A tyrosine on a strand of dimethyladenosine transferase, from Actinomycetota, marks the site addressed by this three-helix, 73-residue minibinder. Nothing here is measured in a laboratory: structures and outcomes alike are computed predictions.

Target sequence: MGDDNTDTPADSSGSNGAAEAGDERVERRLRFVAAEPQAIFDLLADPSKHSLIDGSGTVVGSNADLPVRLELGTKFSMSMKMGVPYKMTNEVVEFEEPTLIAWRHLGGHIWRYRLRAVDGGTEVTEEFDWRPSRAKTLLRMTGTPKKNAKSLDATLDRLAAHFATE

Starting binder: GEEEKKKRFKELVENFQKYILAKKPDEEEINFYFYLLDLLVLYAIDAGIPAEERKKIVAGIKERVYEVVKKEQ

Backbone model:
Amino acid sequence: MGDDNTDTPADSSGSNGAAEAGDERVERRLRFVAAEPQAIFDLLADPSKHSLIDGSGTVVGSNADLPVRLELGTKFSMSMKMGVPYKMTNEVVEFEEPTLIAWRHLGGHIWRYRLRAVDGGTEVTEEFDWRPSRAKTLLRMTGTPKKNAKSLDATLDRLAAHFATE
Amino acid sequence: GEEEKKKRFKELVENFQKYILAKKPDEEEINFYFYLLDLLVLYAIDAGIPAEERKKIVAGIKERVYEVVKKEQ
């Protein structure tokens, strides 16, 4: 059993040792987008545009305090309303323009975009990385990672549609 | 089945309220509590908990969080 019930109803540490940094706690989807990596990166680095491509249906809008453009270490918040209203805070933790941008959610998980130039456009990989999540047990029990995998597909489809101008 | 999900939901609510009783919340932890509450509501919907019952649980947890915040000031 181990000491996996420390300070939260969900395992906040990932300290069980049974789950190494493997793919079972990373949902990943890939989509071709007919745009150059820089154009896609510019959209992702503009938090005011995130609701345009959000496939989850939970982002209700952006705060007026959003930064104009994300950089490594930038913190930004979104207003959330599903059960209760609260501010969902993110911090940019990976940033290699124009190929990589990622932010850590206040719950500890990371949303990540990898952009690889290919003939005619970009291979966009979107990841929901919940290895560092503070709420792993509750995520597991709610089936949230599988739901988020569907949201990854929806977000990638919206992203592709946004750039799909002949 | 549905009865097992409802029993599990009751356990999750109890554990969540116990977690709040740990009483070390700053502003970020308060938002984290509300994030956890959102996840719990998603589970309740899947478990077939009626909307009126979900509202009462949400209200009770919110009151509990605010009580803890007052004591820590």

The binder's second helix lies against target Tyr86 and nearby loops. Substitutions are always in the binder, and the residues they contact belong to the target. Each round starts from the current lead, which only an improvement replaces.

## Round 1

Problem: Leu42, in helix 2, rests on target Met82. What does Leu42Ser do to the interaction?

Solution: It is predicted to tighten it, and becomes the current lead. Ser42 hydrogen-bonds to Lys147, which also gains a salt bridge with binder Asp46. A small polar group probably suits this charged neighbour.

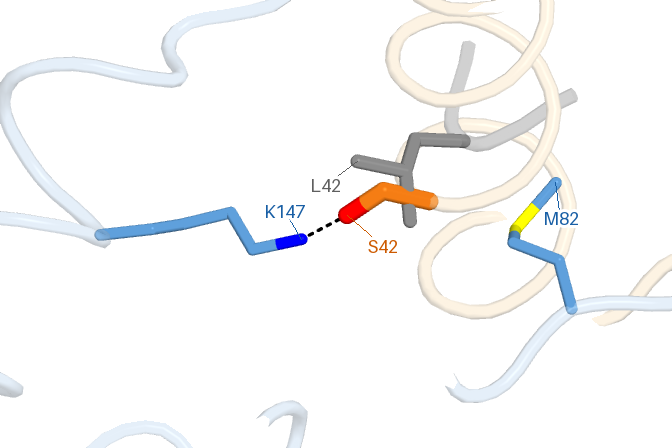
Leu42Ser, with the old side chain gray, the new one orange, and target Met82 and Lys147 blue. Throughout, dashed lines are the polar contacts of just the one model drawn; the description keeps to bonds found in a majority of the models.

## Round 2

Problem: In helix 2, Asp38 contacts Met82 and Tyr86, Leu40 grazes Leu138, and Tyr43 meets Thr142. Does Asp38Trp + Leu40Val + Tyr43Leu make the binder stickier?

Solution: No, far less sticky in the model. Trp38 additionally reaches Thr58, Met80 and Val84, Val40 meets Leu138, and Leu43 makes only glancing contact. Tryptophan may be too bulky, though its effect is not isolated.

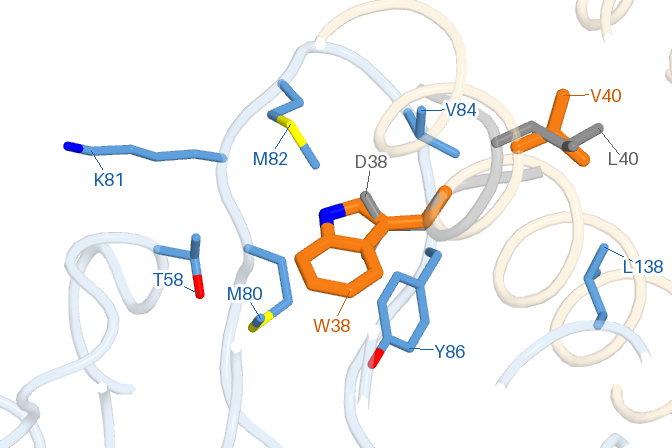
Asp38Trp + Leu40Val near target Met82, Tyr86 and Leu138.

## Round 3

Problem: Arg8, in helix 1, brushes Met141; Phe32, in helix 2, lies against Leu106, Gly107 and Arg134. What is the binding consequence of Arg8Leu + Phe32Tyr?

Solution: Predicted binding is essentially unaltered. Leu8 settles on Met141, and Tyr32 keeps the same partners, suggesting either ring fits.

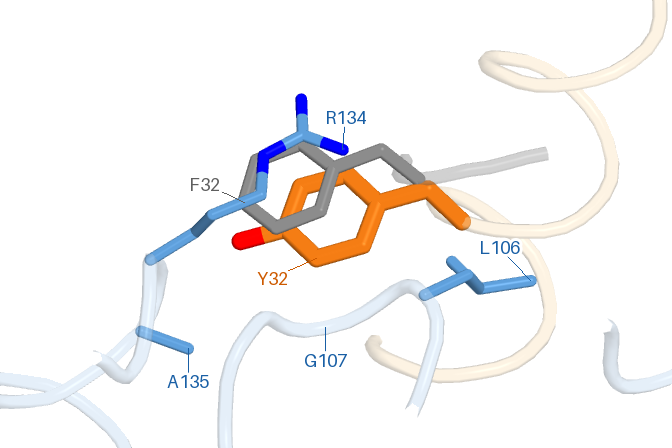
Phe32Tyr beside target Leu106, Gly107 and Arg134.

## Round 4

Problem: Leu12, in helix 1, contacts Met141. What does Leu12Phe do to the interaction?

Solution: It loosens the modelled interaction. Phe12 still meets Met141, so the contacts do not explain the loss.

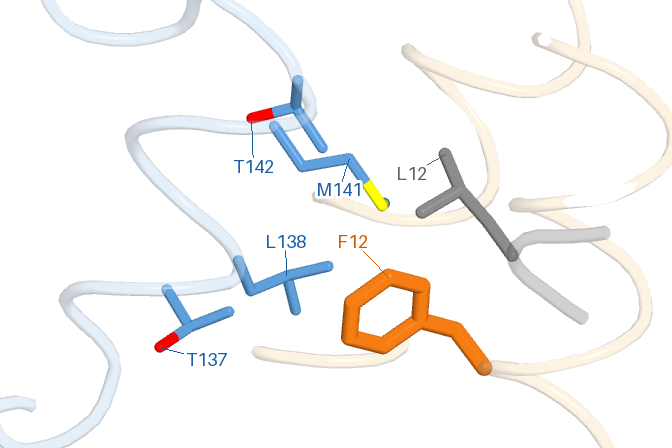
Leu12Phe near target Leu138 and Met141.

## Round 5

Problem: Ala22, in helix 1, has no lasting target contact. Does Ala22Glu make the binder stickier?

Solution: No, it is predicted to be about equally sticky, probably because glutamate also stays clear of the target.

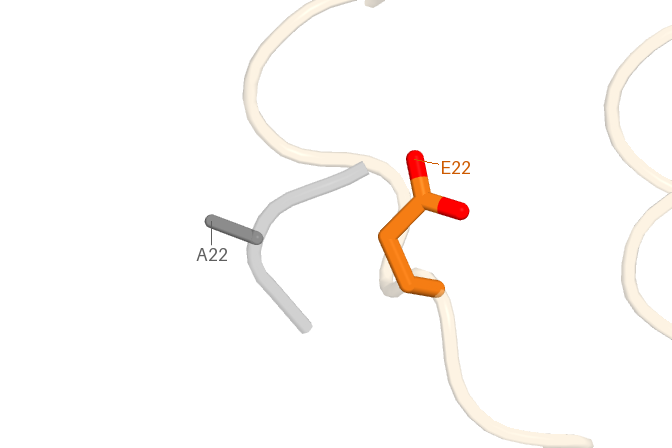
Ala22Glu, with the old binder overlaid on the new pose and no target residue close enough to draw.

## Round 6

Problem: Asp38 sits against Met82 and Tyr86. What does Asp38Asn mean for binding?

Solution: Computed binding is about the same. The neutral amide hydrogen-bonds to Val84's backbone, but binder Phe34 leaves Tyr86 and binder Tyr35 leaves Gly107, perhaps cancelling the gain.

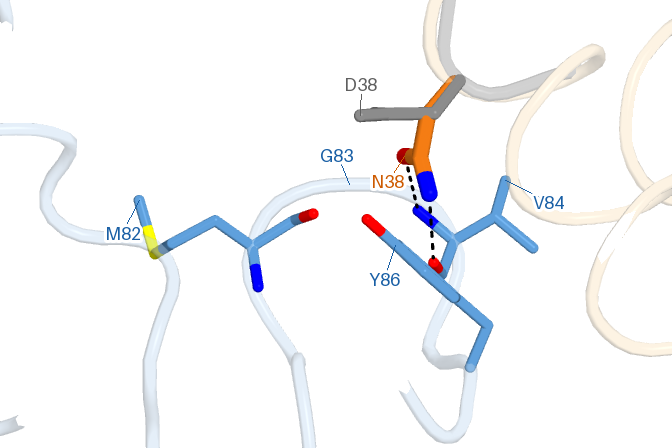
Asp38Asn near target Met82, Val84 and Tyr86, with the old binder overlaid on the new pose.

## Round 7

Problem: Asp38 touches Met82 and Tyr86, while Glu27 (helix 2) and Lys71 (helix 3) lack stable partners. How does Glu27Lys + Asp38Asn + Lys71Glu affect the interaction?

Solution: It tightens the predicted interaction, and all three carry forward. Asn38 again bonds to Val84's backbone, and the charge reversals stay off the interface. Since Asp38Asn alone is neutral, the contacts leave this gain unexplained.

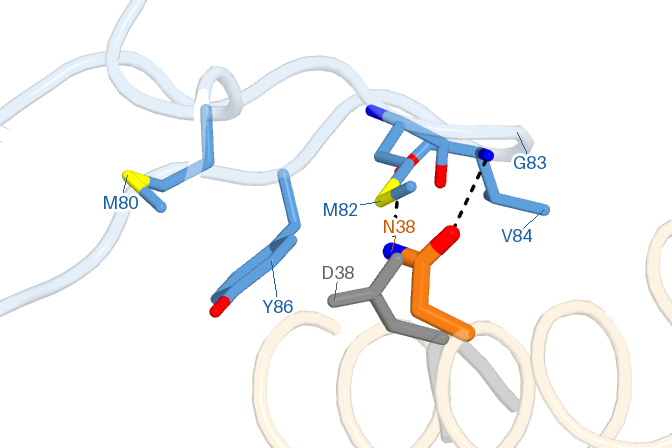
Asp38Asn beside target Met82, Val84 and Tyr86.

## Round 8

Problem: Phe32 covers Leu106, Gly107 and Arg134, and Asn38 bonds to Val84. Does Phe32His + Asn38Met make the binder stickier?

Solution: No, it is predicted to be far less sticky, and its placement becomes uncertain. Either the smaller, more polar ring or the missing amide could be responsible.

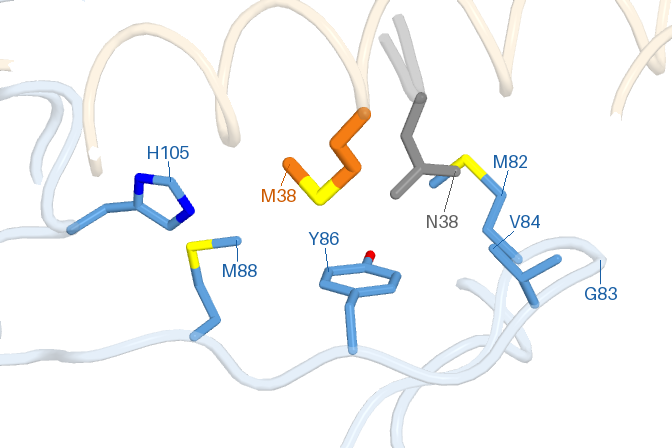
Asn38Met near target Met82, Val84 and Tyr86.

## Round 9

Problem: Phe32 meets Leu106, Gly107 and Arg134, and nearby Phe34 leans on Val84. What is the binding consequence of Phe32Glu + Phe34Met?

Solution: Greatly reduced binding is predicted. Met34 keeps Val84. Glu32 retains Leu106 and forms a salt bridge with Arg134, but binder Glu29 loses its own. Exchanging bridges may not repay the loss of aromatic packing.

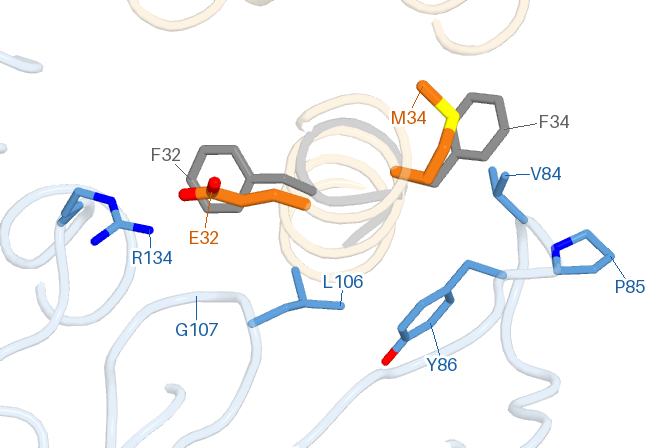
Phe32Glu + Phe34Met near target Val84, Leu106 and Arg134.

## Round 10

Problem: Lys27 has no regular partner, Asn38 bonds to Val84, and Ser42 to Lys147. What does Lys27Glu + Asn38Asp + Ser42Leu do to the interaction?

Solution: It loosens the computed interaction. Asp38 contacts Met82 and hydrogen-bonds to Tyr86, while Leu42 only skims Thr142 and Thr144. Losing the Val84 and Lys147 bonds is a plausible cause.

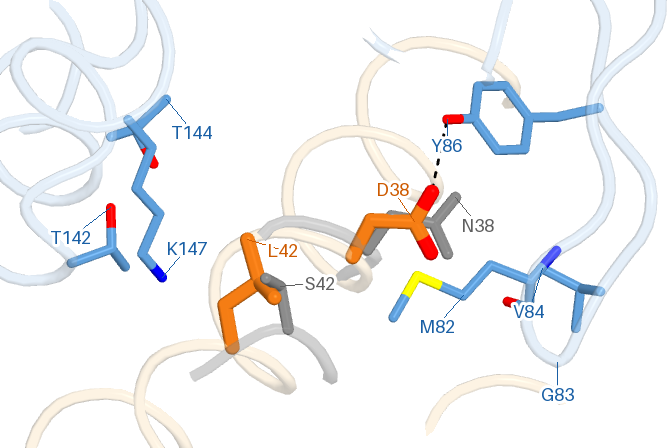
Asn38Asp + Ser42Leu near target Val84, Tyr86 and Lys147.

## Round 11

Problem: Along helix 2, Glu29 pairs with Arg134, Asn31 bonds to Lys87's backbone, and Leu39 contacts Leu138, Leu139 and Thr144. Does Glu29Asn + Asn31Arg + Leu39Ile make the binder stickier?

Solution: No, about equally sticky in the model. Asn29 hydrogen-bonds to Arg134, Arg31 makes only faint contacts, and Ile39 meets Leu138 and Thr142. The replacement contacts may offset those lost.

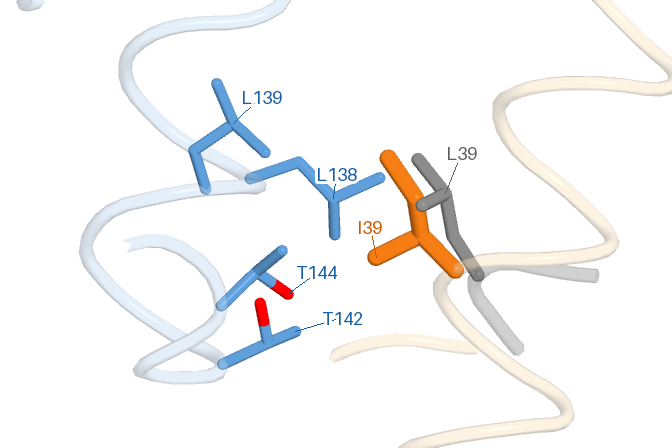
Leu39Ile beside target Leu138, Leu139, Thr142 and Thr144.

## Round 12

Problem: Leu40 grazes Leu138, and Ser42 bonds to Lys147. What does Leu40Ala + Ser42Tyr mean for binding?

Solution: Predicted binding falls sharply, with no reliable placement. Tyrosine may crowd the space serine fits, although trimming Leu40 could also matter.

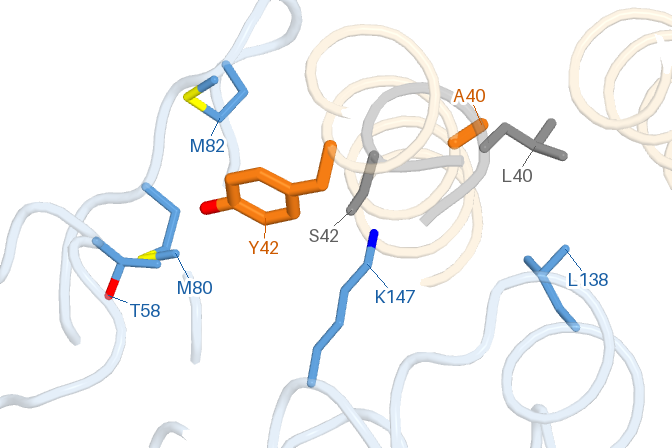
Leu40Ala + Ser42Tyr near target Met82, Leu138 and Lys147.

## Round 13

Problem: Asn31 touches Lys87 and bonds to its backbone. What does Asn31His do to the interaction?

Solution: Nothing notable; the modelled interaction holds. His31 keeps that bond and adds contact with Tyr86, so its polar ring apparently stands in for the amide.

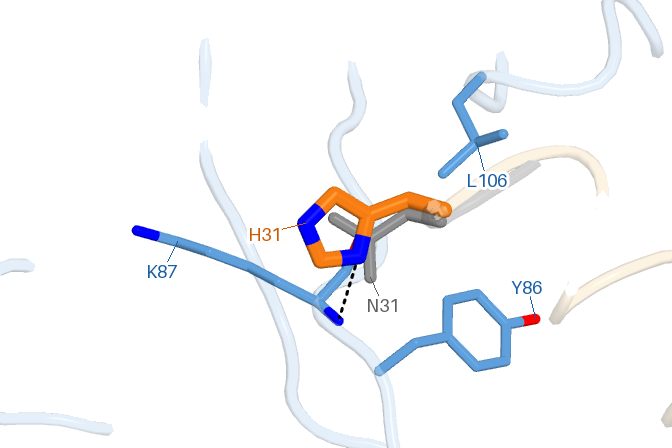
Asn31His beside target Tyr86 and Lys87.

## Round 14

Problem: Ala22 lies off the interface, and Phe32 rests on Leu106, Gly107 and Arg134. Does Ala22Glu + Phe32Tyr make the binder stickier?

Solution: Yes, stickier by prediction, giving a new current lead. The contacts are unchanged and each substitution appears in an earlier neutral round, so the cause is unclear.

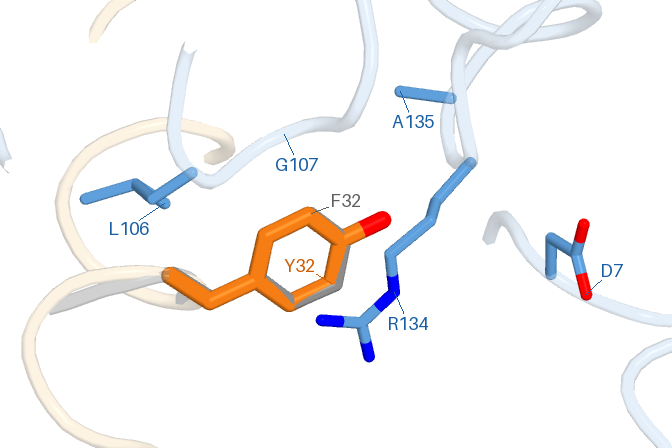
Phe32Tyr near target Leu106, Gly107 and Arg134, with the old binder overlaid on the new pose.

## Round 15

Problem: Asn15, in helix 1, brushes target Pro9 and Ser12, while Tyr32 covers Leu106, Gly107 and Arg134. What is the binding consequence of Asn15Trp + Tyr32Glu?

Solution: Computed binding is greatly reduced, although Trp15 reaches Thr137 and Leu138 and Glu32 forms a salt bridge with Arg134. As in round 9, charge seems a poor replacement for the ring, but neither round isolates it.

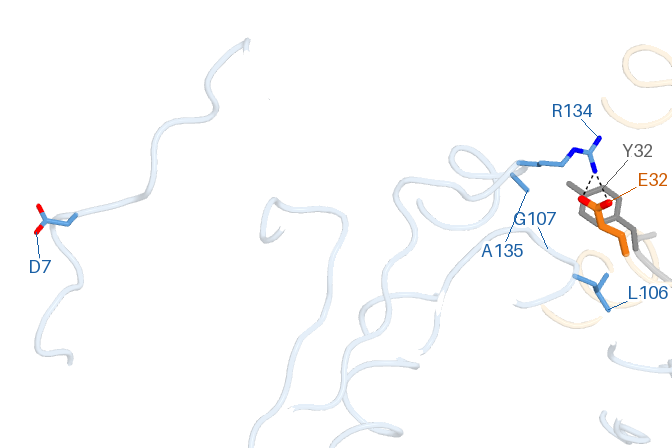
Tyr32Glu beside target Leu106, Gly107 and Arg134.

## Round 16

Problem: Val65 and Tyr66, in helix 3, make no persistent target contact. How does Val65Ile + Tyr66Glu affect the interaction?

Solution: It tightens the predicted interaction, and both join the current lead. Neither gains a target partner, so the effect may be indirect, perhaps through helix packing.

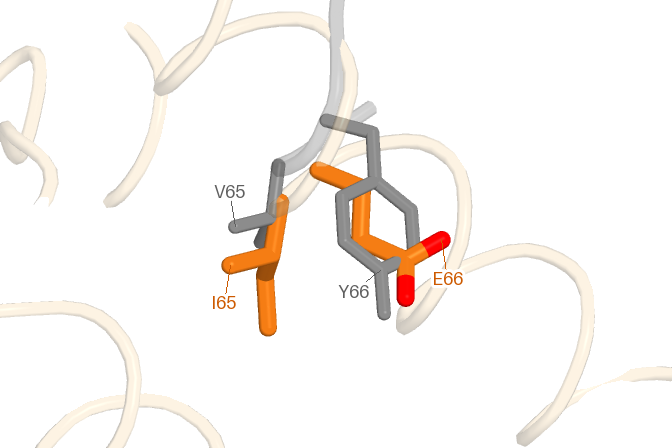
Val65Ile + Tyr66Glu, with no target residue close enough to draw.

## Round 17

Problem: Asn31 touches Tyr86 and bonds to Lys87's backbone, and Asn38 bonds to Val84's. Does Asn31Gln + Asn38Val make the binder stickier?

Solution: No, far less sticky as modelled. The longer Gln31 bonds to Thr89 instead, and nonpolar Val38 lies against Met82 and Tyr86. Binder Arg8 also loses Met141. Giving up the original backbone bonds probably contributes.

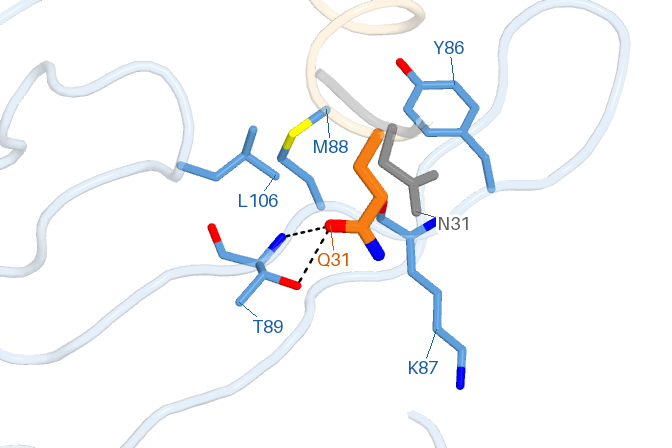
Asn31Gln near target Lys87, Thr89 and Leu106.

## Round 18

Problem: Arg8 and Asn38 bond to the backbones of Met141 and Val84 respectively, and Tyr32 meets Leu106, Gly107 and Arg134. What does Arg8Glu + Tyr32Phe + Asn38Asp mean for binding?

Solution: Much weaker binding is expected. Glu8 loses touch with the target, Phe32 keeps the same partners, and Asp38 shifts its bond to Gly83's backbone. The new acids are plausible causes, though the effects cannot be separated.

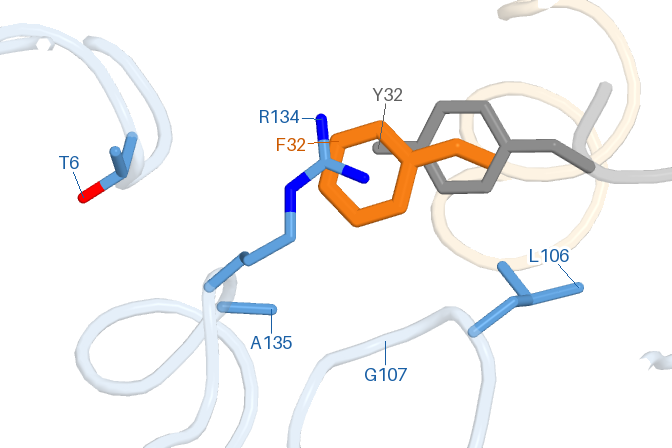
Tyr32Phe beside target Leu106, Gly107 and Arg134.

## What the target wants

The best design comes from round 16 and is predicted to bind far better than the start. It carries Ala22Glu + Glu27Lys + Phe32Tyr + Asp38Asn + Leu42Ser + Val65Ile + Tyr66Glu + Lys71Glu.

Final binder: GEEEKKKRFKELVENFQKYILEKKPDKEEINYYFYLLNLLVSYAIDAGIPAEERKKIVAGIKERIEEVVKEEQ

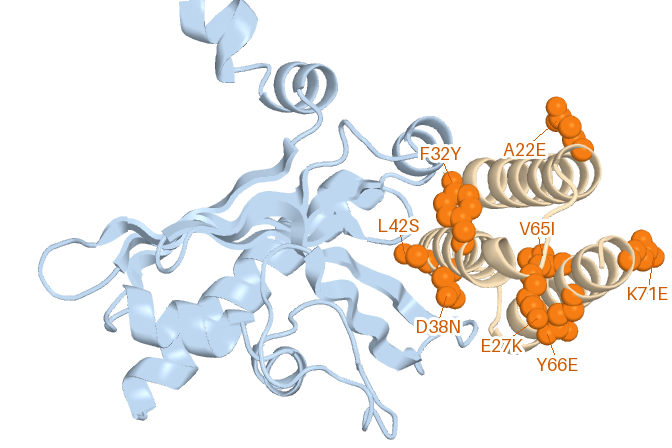
The final complex, with the target pale blue, the binder pale orange and substituted side chains as orange spheres.

The predictions favor an interface carried by helix 2. Its packing comes from an aromatic ring at 32 against target Leu106, Gly107 and Arg134, rings at 34 and 35 around target Tyr86, and an aliphatic side chain at 39 against target Leu138.

They also favor well-placed polar groups: asparagine or histidine at 31 for Lys87's backbone, asparagine at 38 for Val84's, and serine at 42, alongside binder Asp46, for Lys147. Only that serine gives a predicted gain on its own. Binder Glu29 pairs with Arg134, while binder Arg8 and Leu12 hold Met141.

The predictions argue against phenylalanine at 12 and, less certainly because these come in combinations, glutamate at 8 or 32, hydrophobic side chains at 38, and tyrosine at 42.